The target is a glycolipid transfer protein domain-containing protein from Diabrotica, and the binder is a nanobody. Residues are numbered sequentially along each chain.

Target sequence: MSENISDSSDSTVFTVLCVYQNSSDKIKTKEFLEACSDAVSIIERFGKAFAPVVLDMQGNIQKLKREHEKDVTSNMYVEDMILREGSEVGLATEALMWLKRGLHFLSTFFTLILEDSQSEKPSSDLGPLLKKAYTATLKSHHGWLGVQLFNILSRFMPNRKHLMFTLALDKDNHEQIVIRDMKVYTQHFSATIQRLNEFYYSNGLEIRTNT

Starting nanobody: DVQLVESGGGLVQAGGSLRLSCAASGFTFSKYNMYWGRQAPGKGREWVSGIVAAGGIPAYASSVKGRFTISRDNAKNTLYLQMNNLKPEDTALYYCVKNREPYDLGPPDSDEDFYWGQGTQVTVSS

The predicted pose of the binder on its target:
Amino acid sequence: MSENISDSSDSTVFTVLCVYQNSSDKIKTKEFLEACSDAVSIIERFGKAFAPVVLDMQGNIQKLKREHEKDVTSNMYVEDMILREGSEVGLATEALMWLKRGLHFLSTFFTLILEDSQSEKPSSDLGPLLKKAYTATLKSHHGWLGVQLFNILSRFMPNRKHLMFTLALDKDNHEQIVIRDMKVYTQHFSATIQRLNEFYYSNGLEIRTNT
Amino acid sequence: DVQLVESGGGLVQAGGSLRLSCAASGFTFSKYNMYWGRQAPGKGREWVSGIVAAGGIPAYASSVKGRFTISRDNAKNTLYLQMNNLKPEDTALYYCVKNREPYDLGPPDSDEDFYWGQGTQVTVSS
């Protein structure tokens, strides 16, 4: 029996991507980084104009993969890997700090889309929601070029219909299924981001917020 | 060793044009976001223009938009700034600036997060 029948009707980008599951007290490094790579692939579907964001996040993922590979047993959990890097902020600690900020931006954007979908007239232009998510998460951490780039990128954000089409794996009229899957996906990622934020705060790892 | 060597500055009358060049070496130029910054006499440094590595998307300060054009030639490892309709207010030392990490959009604006060239002087007389 071919899998194509089931995949073609009910699949979304969210059902084919690796979703990190919270199965222990600590975050498993390999599975987390795979889920991060898949999250970046979702951003690629926003369009080629988003390549600078994709490459920035991929660079941080690669730094974390390199740290993980130094000793895959000792670095099995993200928290242990970051703490083993030392008392000073290191390359992996900084990479994860920026990666979790980018993931927080994506999660916030999806949360805003989910909230907007419950209104009587959901927005067709998603640029304002993207800008709201950016302002709430990344803007205070970015330098001049990042802020300027983002103002440009919000104008290239695909509209609601096109975004839902691409997230449905190029199927029209599948918005309800996309929204349902997006909600589940966002809940899992938000939980993981919260755990990472608490870990960074508890260990004094948030750096340079007032420079 | 990272090197950024600016050229093309000079004295020009208001309304004139100059083209700045920055020869870059010691790093993989095509992977880095690049900038032009400037510092007018008695003032702090400010960003003039930037260009991202991926896709070559330019950005401009509002004071120069429509008059200045940033570009890059990855084959020649060279950054350019075409400056048209120059005003006395554009008088400054102009710096070629490299981001610290490939593709990095993240760090705050601070001098230790960027590599700055020596600069080329642009003087616009009225």
């Amino acid at each position: 029996m071919s899998e194509n029948i089931s995949d073609s009707s009910d699949s979304t980008v969210f059902t084919v991507l690796c979703v990190y599951q919270n199965s222990s007290d600590k975050i498993k490094t390999k599975e987390f980084l795979e889920a991060c790579s898949d999250a970046v692939s979702i951003i690629e579907r926003f369009g080629k104009a988003f390549a600078p964001v994709v490459l920035d996040m991929q660079g941080n993922i690669q730094k974390l993969k390199r740290e993980h590979e130094k000793d895959v047993t000792s670095n099995m959990y993200v928290e242990d890997m970051i703490l083993r890097e030392g008392s000073e902020v290191g390359l992996a600690t900084e990479a994860l700090m920026w990666l979790k900020r980018g993931l927080h931006f994506l999660s916030t954007f999806f949360t805003l889309i989910l909230e907007d979908s419950q209104s009587e007239k959901p927005s067709s232009d998603l640029g304002p929601l993207l800008k709201k998510a950016y302002t709430a998460t990344l803007k205070s951490h970015h330098g001049w070029l990042g802020v300027q780039l983002f103002n440009i990128l919000s104008r290239f954000m695909p509209n609601r219909k096109h975004l839902m089409f691409t997230l449905a794996l190029d199927k029209d009229n599948h918005e309800q299924i996309v929204i349902r899957d997006m909600k589940v996906y966002t809940q899992h990622f938000s939980a993981t981001i919260q755990r990472l934020n608490e870990f960074y705060y508890s260990n004094g790892l948030e750096i340079r917020t007032n420079t | 060793d990272v090197q950024l060597v600016e050229s093309g500055g000079g004295l020009v009358q208001a309304g004139g044009s100059l083209r700045l060049s920055c020869a870059a070496s010691g790093f993989t130029f095509s992977k880095y976001n690049m900038y032009w910054g400037r510092q007018a006499p008695g003032k702090g440094r400010e960003w003039v223009s930037g260009i991202v590595a991926a896709g070559g998307i330019p950005a401009y300060a509002s004071s120069v938009k429509g008059r200045f054009t940033i570009s890059r030639d990855n084959a020649k490892n060279t950054l350019y700034l075409q400056m048209n309709n120059l005003k006395p207010e554009d008088t400054a030392l102009y710096y070629c600036v490299k981001n610290r990490e490939p593709y990095d959009l993240g760090p705050p604006d601070s001098d230790e997060d960027f590599y700055w060239g020596q600069g080329t002087q642009v003087t616009v007389s009225s």

Everything reported here about structure and binding was computed; none of it was measured in a laboratory.

### Trial 1: Ala54 to Gln, Leu105 to Tyr

In silico, Ala54 to Gln in CDR2 together with Leu105 to Tyr in CDR3 should not alter affinity for the target appreciably. The starting design stayed the current lead. Ala54 had sat against the target's Ala51 and Pro52, whereas Gln54 reached its Leu55. Leu105 had packed on the target's Pro52, Asp56 and Leu149, with a backbone hydrogen bond to Asp56. Tyr105 kept Leu149 but otherwise turned to His142 and Gly146. Some CDR3 hydrogen bonds disappeared as well, so the new contacts may simply have offset the old.

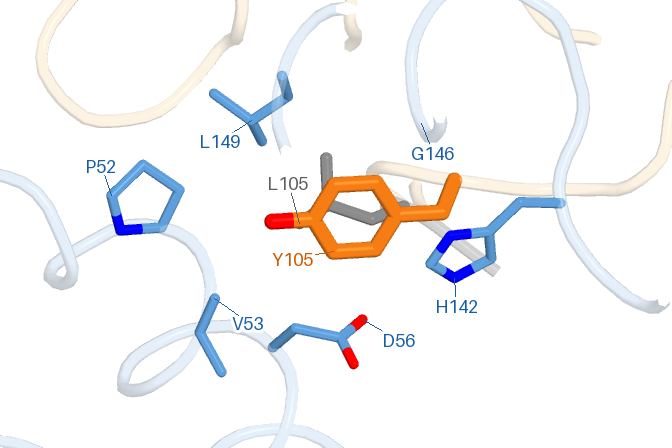
The Leu105 to Tyr mutation, with the old side chain in gray, the new one in orange and target residues, including Pro52, Asp56, His142 and Leu149, in blue. Each close-up shows one of several predicted models, with close polar atoms joined by dashes; the discussion ignores those that don't recur across predictions.

### Trial 2: Ala59 to Asp

With Ala59 to Asp, at the end of CDR2, the binder is predicted to hold the target far less tightly. The candidate was dropped. Ala59 had rested on the target's Gln148. The model gave no reliable placement for Asp59, so its contacts can't be read. Putting a negative charge where a small, uncharged side chain had fitted is a plausible cause.

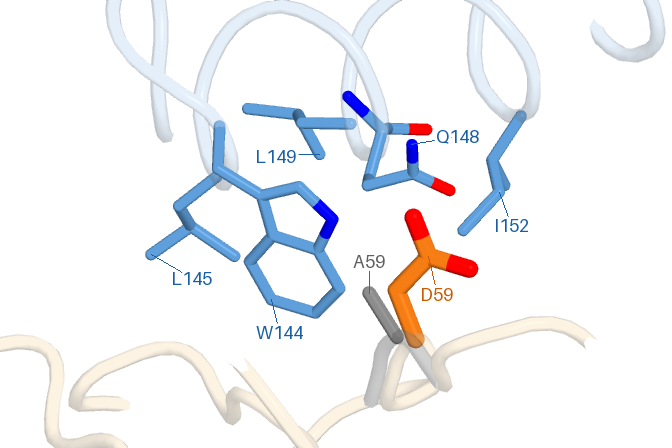
The Ala59 to Asp mutation, laid onto the earlier design's pose, near the target's Trp144, Gln148 and Ile152.

### Trial 3: Pro108 to Gly

What the Pro108 to Gly variant does to predicted binding, relative to the running best, is improve it by a large margin. It became the current lead. Pro108, in CDR3, had made no lasting contact with the target, and Gly108 only grazed His141 and Gly143. Nearby, Leu105 gained a backbone hydrogen bond to the target's His142. Those contacts are too slight to account for so large a gain; relief from proline's rigid ring is one possibility.

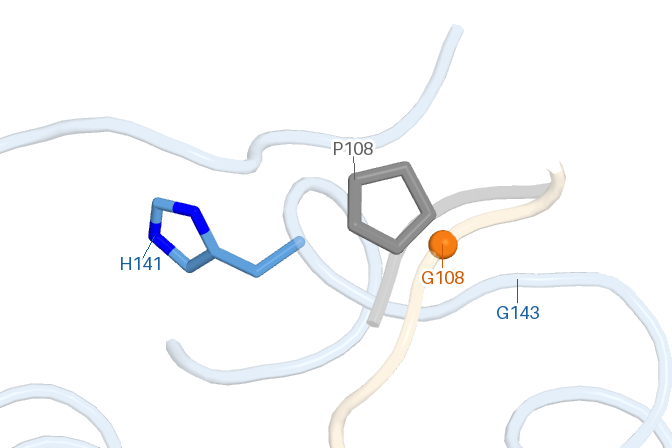
The Pro108 to Gly mutation beside the target's His141 and Gly143.

### Trial 4: Glu101 to Gln, Tyr103 to Phe, Leu105 to Ile

As far as predicted binding goes, the CDR3 trio of Glu101 to Gln, Tyr103 to Phe and Leu105 to Ile is strongly detrimental. The current lead was kept. In it, Glu101 formed a salt bridge with the target's Lys63, Tyr103 packed on Leu55, and Leu105 nestled among Pro52, Val53, Asp56 and Leu149. None of the replacements could be placed dependably, so the contacts don't show which mutation did the harm.

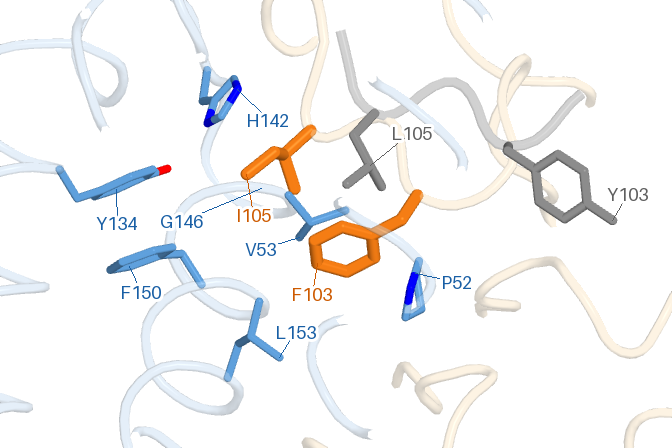
The Tyr103 to Phe and Leu105 to Ile mutations, with target residues including Pro52, Val53, His142 and Phe150.

### Trial 5: Gly55 to Ile, Asp113 to Asn

In silico, Gly55 to Ile in CDR2 with Asp113 to Asn in CDR3 should raise affinity for the target. Both mutations were carried forward. Gly55 had touched nothing steadily, while Ile55 packed on the target's Ala49 and Pro52. Residue 113 had no steady contact before or after, and Leu105 lost its backbone hydrogen bond to His142. The new hydrophobic contact at position 55 is the likelier source of the gain, though the pair was not separated.

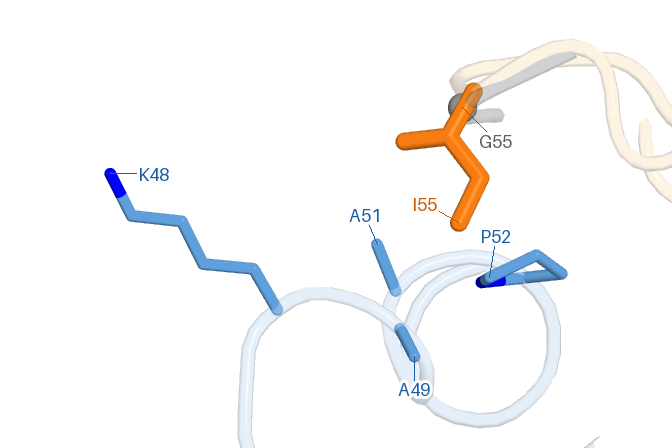
The Gly55 to Ile mutation near the target's Lys48, Ala49, Ala51 and Pro52.

### Trial 6: Tyr35 to Glu, Gly106 to Ser

With Tyr35 to Glu in CDR1 and Gly106 to Ser in CDR3, the binder is modelled as gripping the target far less tightly. The lead did not change. Glu35 still lay against the target's Leu145, as Tyr35 had, and Ser106 packed on Trp98. Asp109, however, lost its side-chain hydrogen bond to the backbone of the target's Trp144. A charged side chain pressed against a leucine is a poor match and may explain part of the loss, but Ser106 can't be cleared.

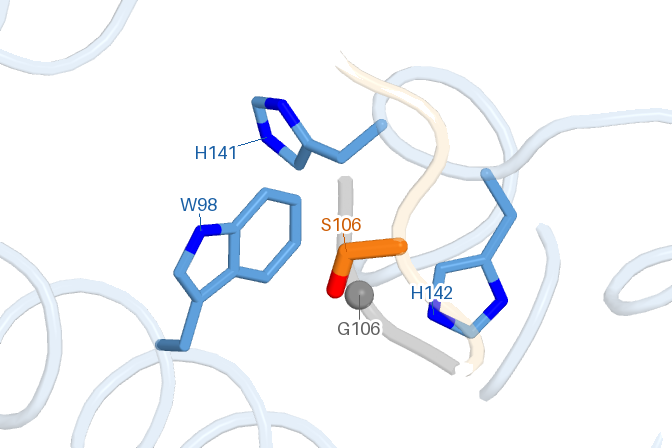
The Gly106 to Ser mutation beside the target's Trp98, His141 and His142.

### Trial 7: Ala53 to Gly, Ile55 to Thr, Pro58 to Gly

What the CDR2 triple Ala53 to Gly, Ile55 to Thr and Pro58 to Gly does to predicted binding, relative to the running best, is reduce it. The current lead survived. Position 53 had no steady contact either way, and position 58 merely brushed the target's Ile152 both times. Thr55 kept Pro52 but gave up Ala49. The smaller, more polar threonine probably suits this hydrophobic patch less well than isoleucine, though the other two mutations may have contributed.

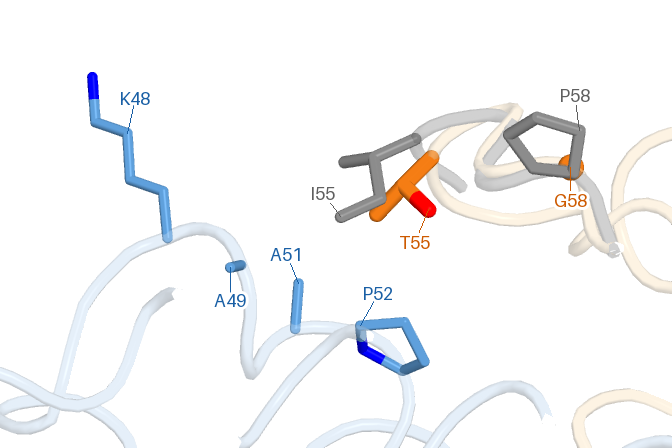
The Ile55 to Thr and Pro58 to Gly mutations, with the target's Lys48, Ala49, Ala51 and Pro52.

### Trial 8: Gly50 to Leu, Asp109 to Ala

As far as predicted binding goes, Gly50 to Leu in CDR2 combined with Asp109 to Ala in CDR3 is severely detrimental. The candidate was set aside. Gly50 had only skimmed the target's Trp144 and Leu145; Leu50 packed on both, and on Gln148. Asp109 had packed on Gly143 and hydrogen-bonded through its side chain to the backbone of Trp144, and Ala109 did neither. The whole binder shifted. Leucine's bulk or the lost hydrogen bond could be to blame.

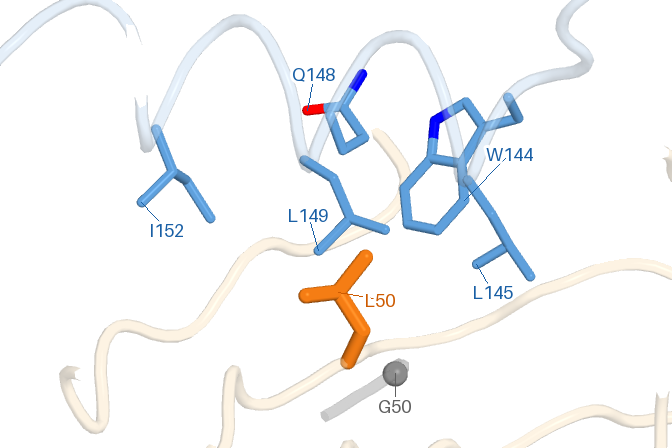
The Gly50 to Leu mutation near the target's Trp144, Leu145, Gln148 and Leu149.

### Trial 9: Tyr35 to Phe

In silico, Tyr35 to Phe in CDR1 should leave affinity for the target about where it was. The current lead kept its tyrosine. Phe35 still packed on the target's Leu145 and also met Trp144. The two side chains differ only by a hydroxyl, which seems to matter little here, while the aromatic ring is retained.

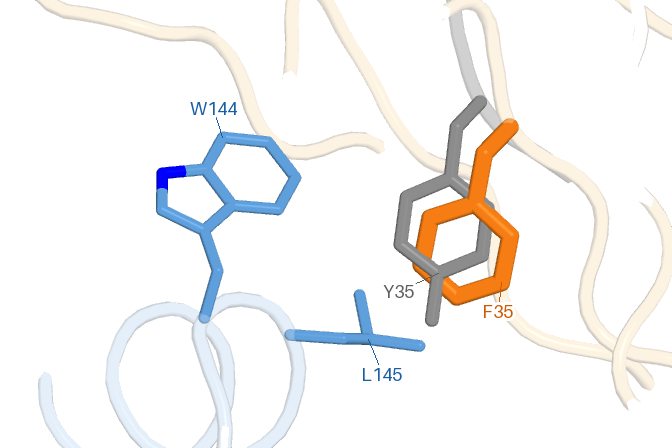
The Tyr35 to Phe mutation beside the target's Trp144 and Leu145.

### Trial 10: Gly50 to Ala, Ile55 to Leu, Asn113 to Tyr

With Gly50 to Ala and Ile55 to Leu in CDR2, plus Asn113 to Tyr in CDR3, the binder is predicted to hold the target more tightly. All three mutations entered the current lead. Ala50 packed on the target's Leu145, which Gly50 had only brushed. Leu55 stayed on Ala49 and exchanged Pro52 for Ala51, and Tyr113 grazed Glu94. Slightly more hydrophobic contact in CDR2 may have helped, but the three were never tested apart.

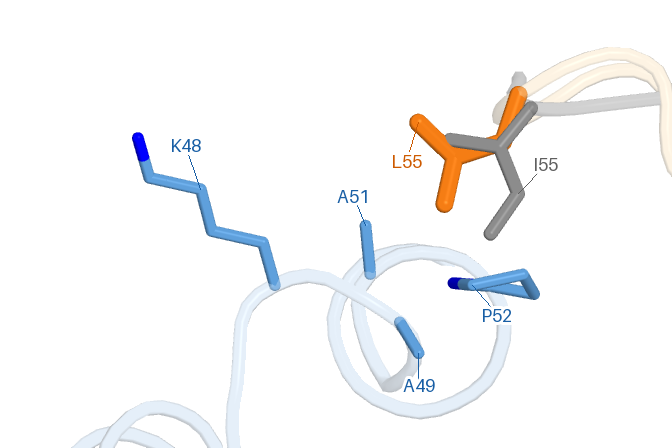
The Ile55 to Leu mutation near the target's Lys48, Ala49, Ala51 and Pro52.

### Trial 11: Gly108 to Thr

What the Gly108 to Thr variant does to predicted binding, relative to the running best, is essentially nothing. Glycine stayed in the lead. Gly108 had made only faint contacts with the target, among them His141, Gly143 and Asn210, and Thr108 did little more than graze His141 and Gly143. With so little contact on either side, this CDR3 position appears indifferent to a small polar side chain.

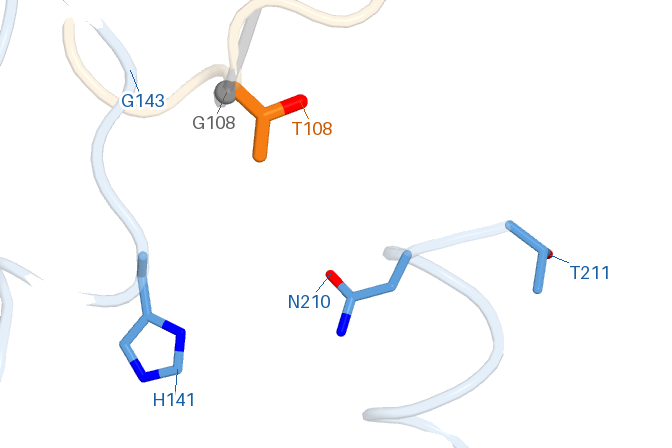
The Gly108 to Thr mutation, with the target's His141, Gly143, Asn210 and Thr211.

### Trial 12: Tyr113 to Leu

As far as predicted binding goes, Tyr113 to Leu in CDR3 is roughly neutral. Tyrosine was retained. Its light touch on the target's Glu94 vanished with Leu113, and the neighboring Arg100 lost its salt bridge to that same Glu94. Ala50 and Asp109, meanwhile, picked up packing on Trp144, which may have made up the difference.

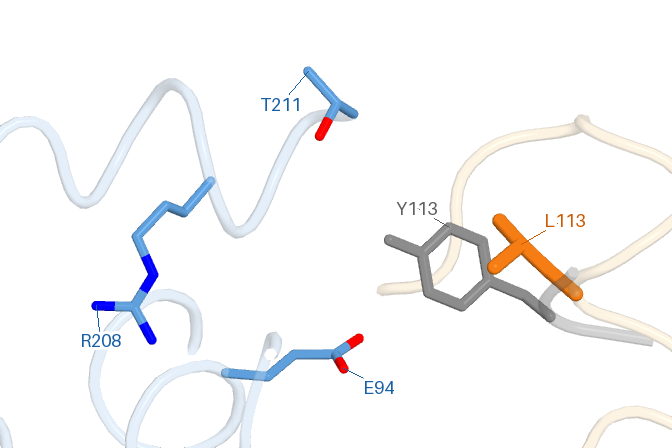
The Tyr113 to Leu mutation near the target's Glu94, Arg208 and Thr211.

### Trial 13: Tyr103 to Phe, Leu105 to Asp

In silico, Tyr103 to Phe with Leu105 to Asp, both in CDR3, should lower affinity for the target drastically. The current lead stood. Phe103 lost the packing on the target's Leu55. Asp105 gained side-chain hydrogen bonds to the backbone of Gly143, Leu145 and Gly146, but gave up Pro52, Asp56 and Leu149, and the binder moved. Swapping a hydrophobic side chain for a charged one is a likely cause, although Phe103 may share the blame.

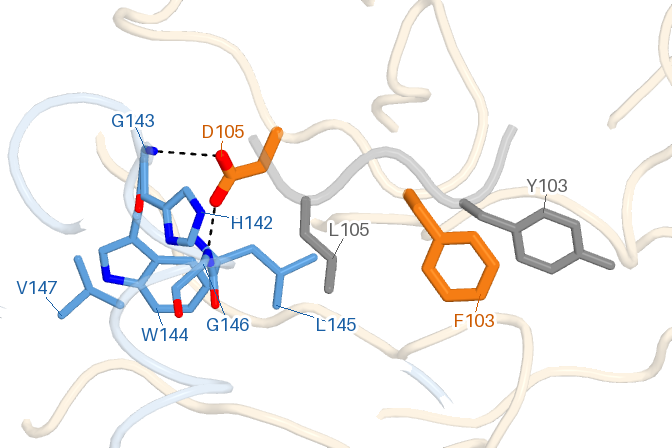
The Tyr103 to Phe and Leu105 to Asp mutations, with the old binder laid onto the new pose, near the target's Gly143, Leu145 and Gly146.

### Trial 14: Asp104 to Phe

With Asp104 to Phe in CDR3, the binder is modelled as holding the target far less tightly. The candidate went no further. Asp104 had sat close to the target's Asp56, an unfavorable pairing of like charges. Phe104 removed that and packed on Pro52, Val53, Leu149, Phe150 and Leu153, yet the binder shifted, and Asn33 and Val52 lost Leu145. The large ring probably cost more by displacing its neighbors than it earned.

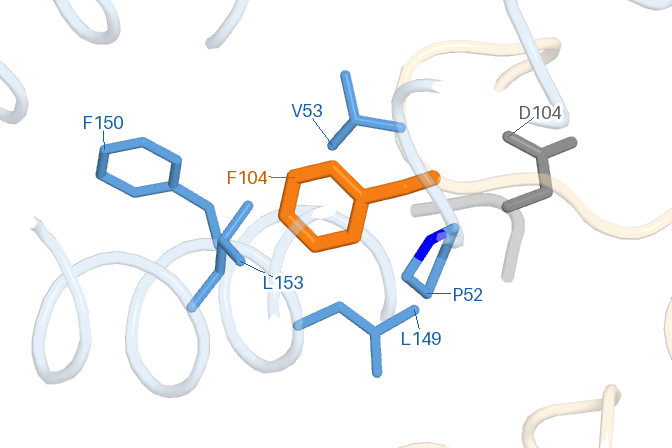
The Asp104 to Phe mutation, with the old binder laid onto the new pose, among the target's Pro52, Val53, Leu149, Phe150 and Leu153.

### Trial 15: Glu101 to Trp

What the Glu101 to Trp variant does to predicted binding, relative to the running best, is next to nothing. Glutamate stayed. It had both packed on the target's Lys63 and formed a salt bridge with it. Trp101 kept the packing, lost the charge pairing and added Leu91. Broader hydrophobic contact seems to have compensated for the missing charge.

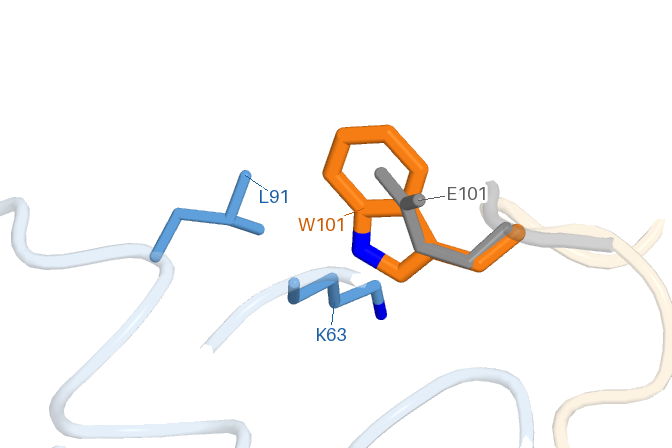
The Glu101 to Trp mutation beside the target's Lys63 and Leu91.

### Trial 16: Tyr35 to Gly, Ala59 to Ser

As far as predicted binding goes, Tyr35 to Gly in CDR1 with Ala59 to Ser in CDR2 is heavily detrimental. The lead was left as it was. Gly35 no longer touched the target's Leu145, and Asn33 and Val52 lost it too. Ser59 exchanged packing on Trp144 and Gln148 for a hydrogen bond to Gln148. Losing the aromatic ring at position 35 is the likelier culprit, but the pair was not separated.

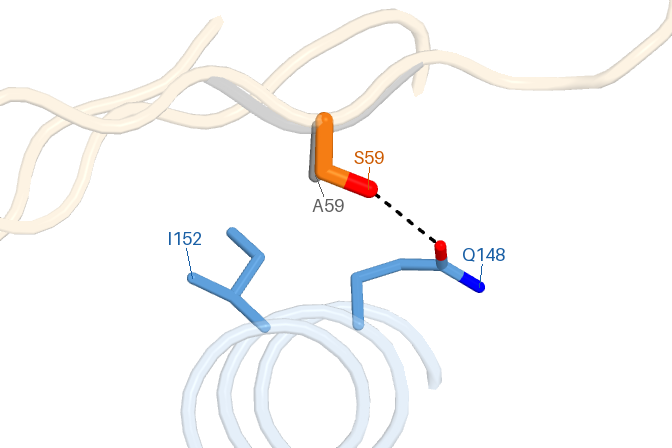
The Ala59 to Ser mutation, with the old binder laid onto the new pose, near the target's Gln148 and Ile152.

### The final design

The overall best is the lead set in Trial 10, predicted to bind far more tightly than the starting design. It differs from the start by Gly50 to Ala, Gly55 to Leu, Pro108 to Gly and Asp113 to Tyr.

Final nanobody: DVQLVESGGGLVQAGGSLRLSCAASGFTFSKYNMYWGRQAPGKGREWVSAIVAALGIPAYASSVKGRFTISRDNAKNTLYLQMNNLKPEDTALYYCVKNREPYDLGPGDSDEYFYWGQGTQVTVSS

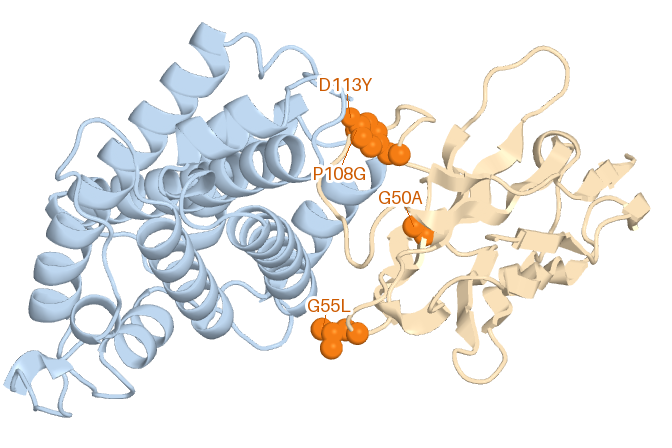
The whole final complex, with the target in pale blue, the binder in pale orange and the side chains that differ from the start as orange spheres.

### What this target wants from a binder

The predictions favor a mostly hydrophobic CDR2 set against the target's helices. Position 55 does best with a branched hydrophobic side chain, isoleucine or leucine, near Ala49, Ala51 and Pro52; threonine appeared only in a losing combination. Position 50 accepts alanine against Leu145, while leucine there failed alongside another mutation. Position 59 should stay small and uncharged: aspartate alone was very costly, and serine remains unresolved.

In CDR1, position 35 calls for an aromatic ring against Leu145. Tyrosine and phenylalanine are predicted to serve equally well, whereas glutamate and glycine each appeared in candidates that fared far worse.

In CDR3, replacing Pro108 with glycine brought a large predicted gain, and threonine then did as well as glycine, so avoiding proline seems to matter more than which small residue replaces it. Leucine is the safe choice at 105; tyrosine was tolerated, while isoleucine and aspartate both failed in company with Tyr103 to Phe, leaving the blame unsettled. Tyr103 and Asp109 are best left alone for the same lack of a clean test. Phenylalanine should be avoided at 104, despite the like charges there. Position 101 can use either a negative charge or a broad aromatic side chain beside Lys63, and position 113 tolerates tyrosine or leucine.

The broader lesson is that extra contacts favor binding only when the rest of the interface stays in place.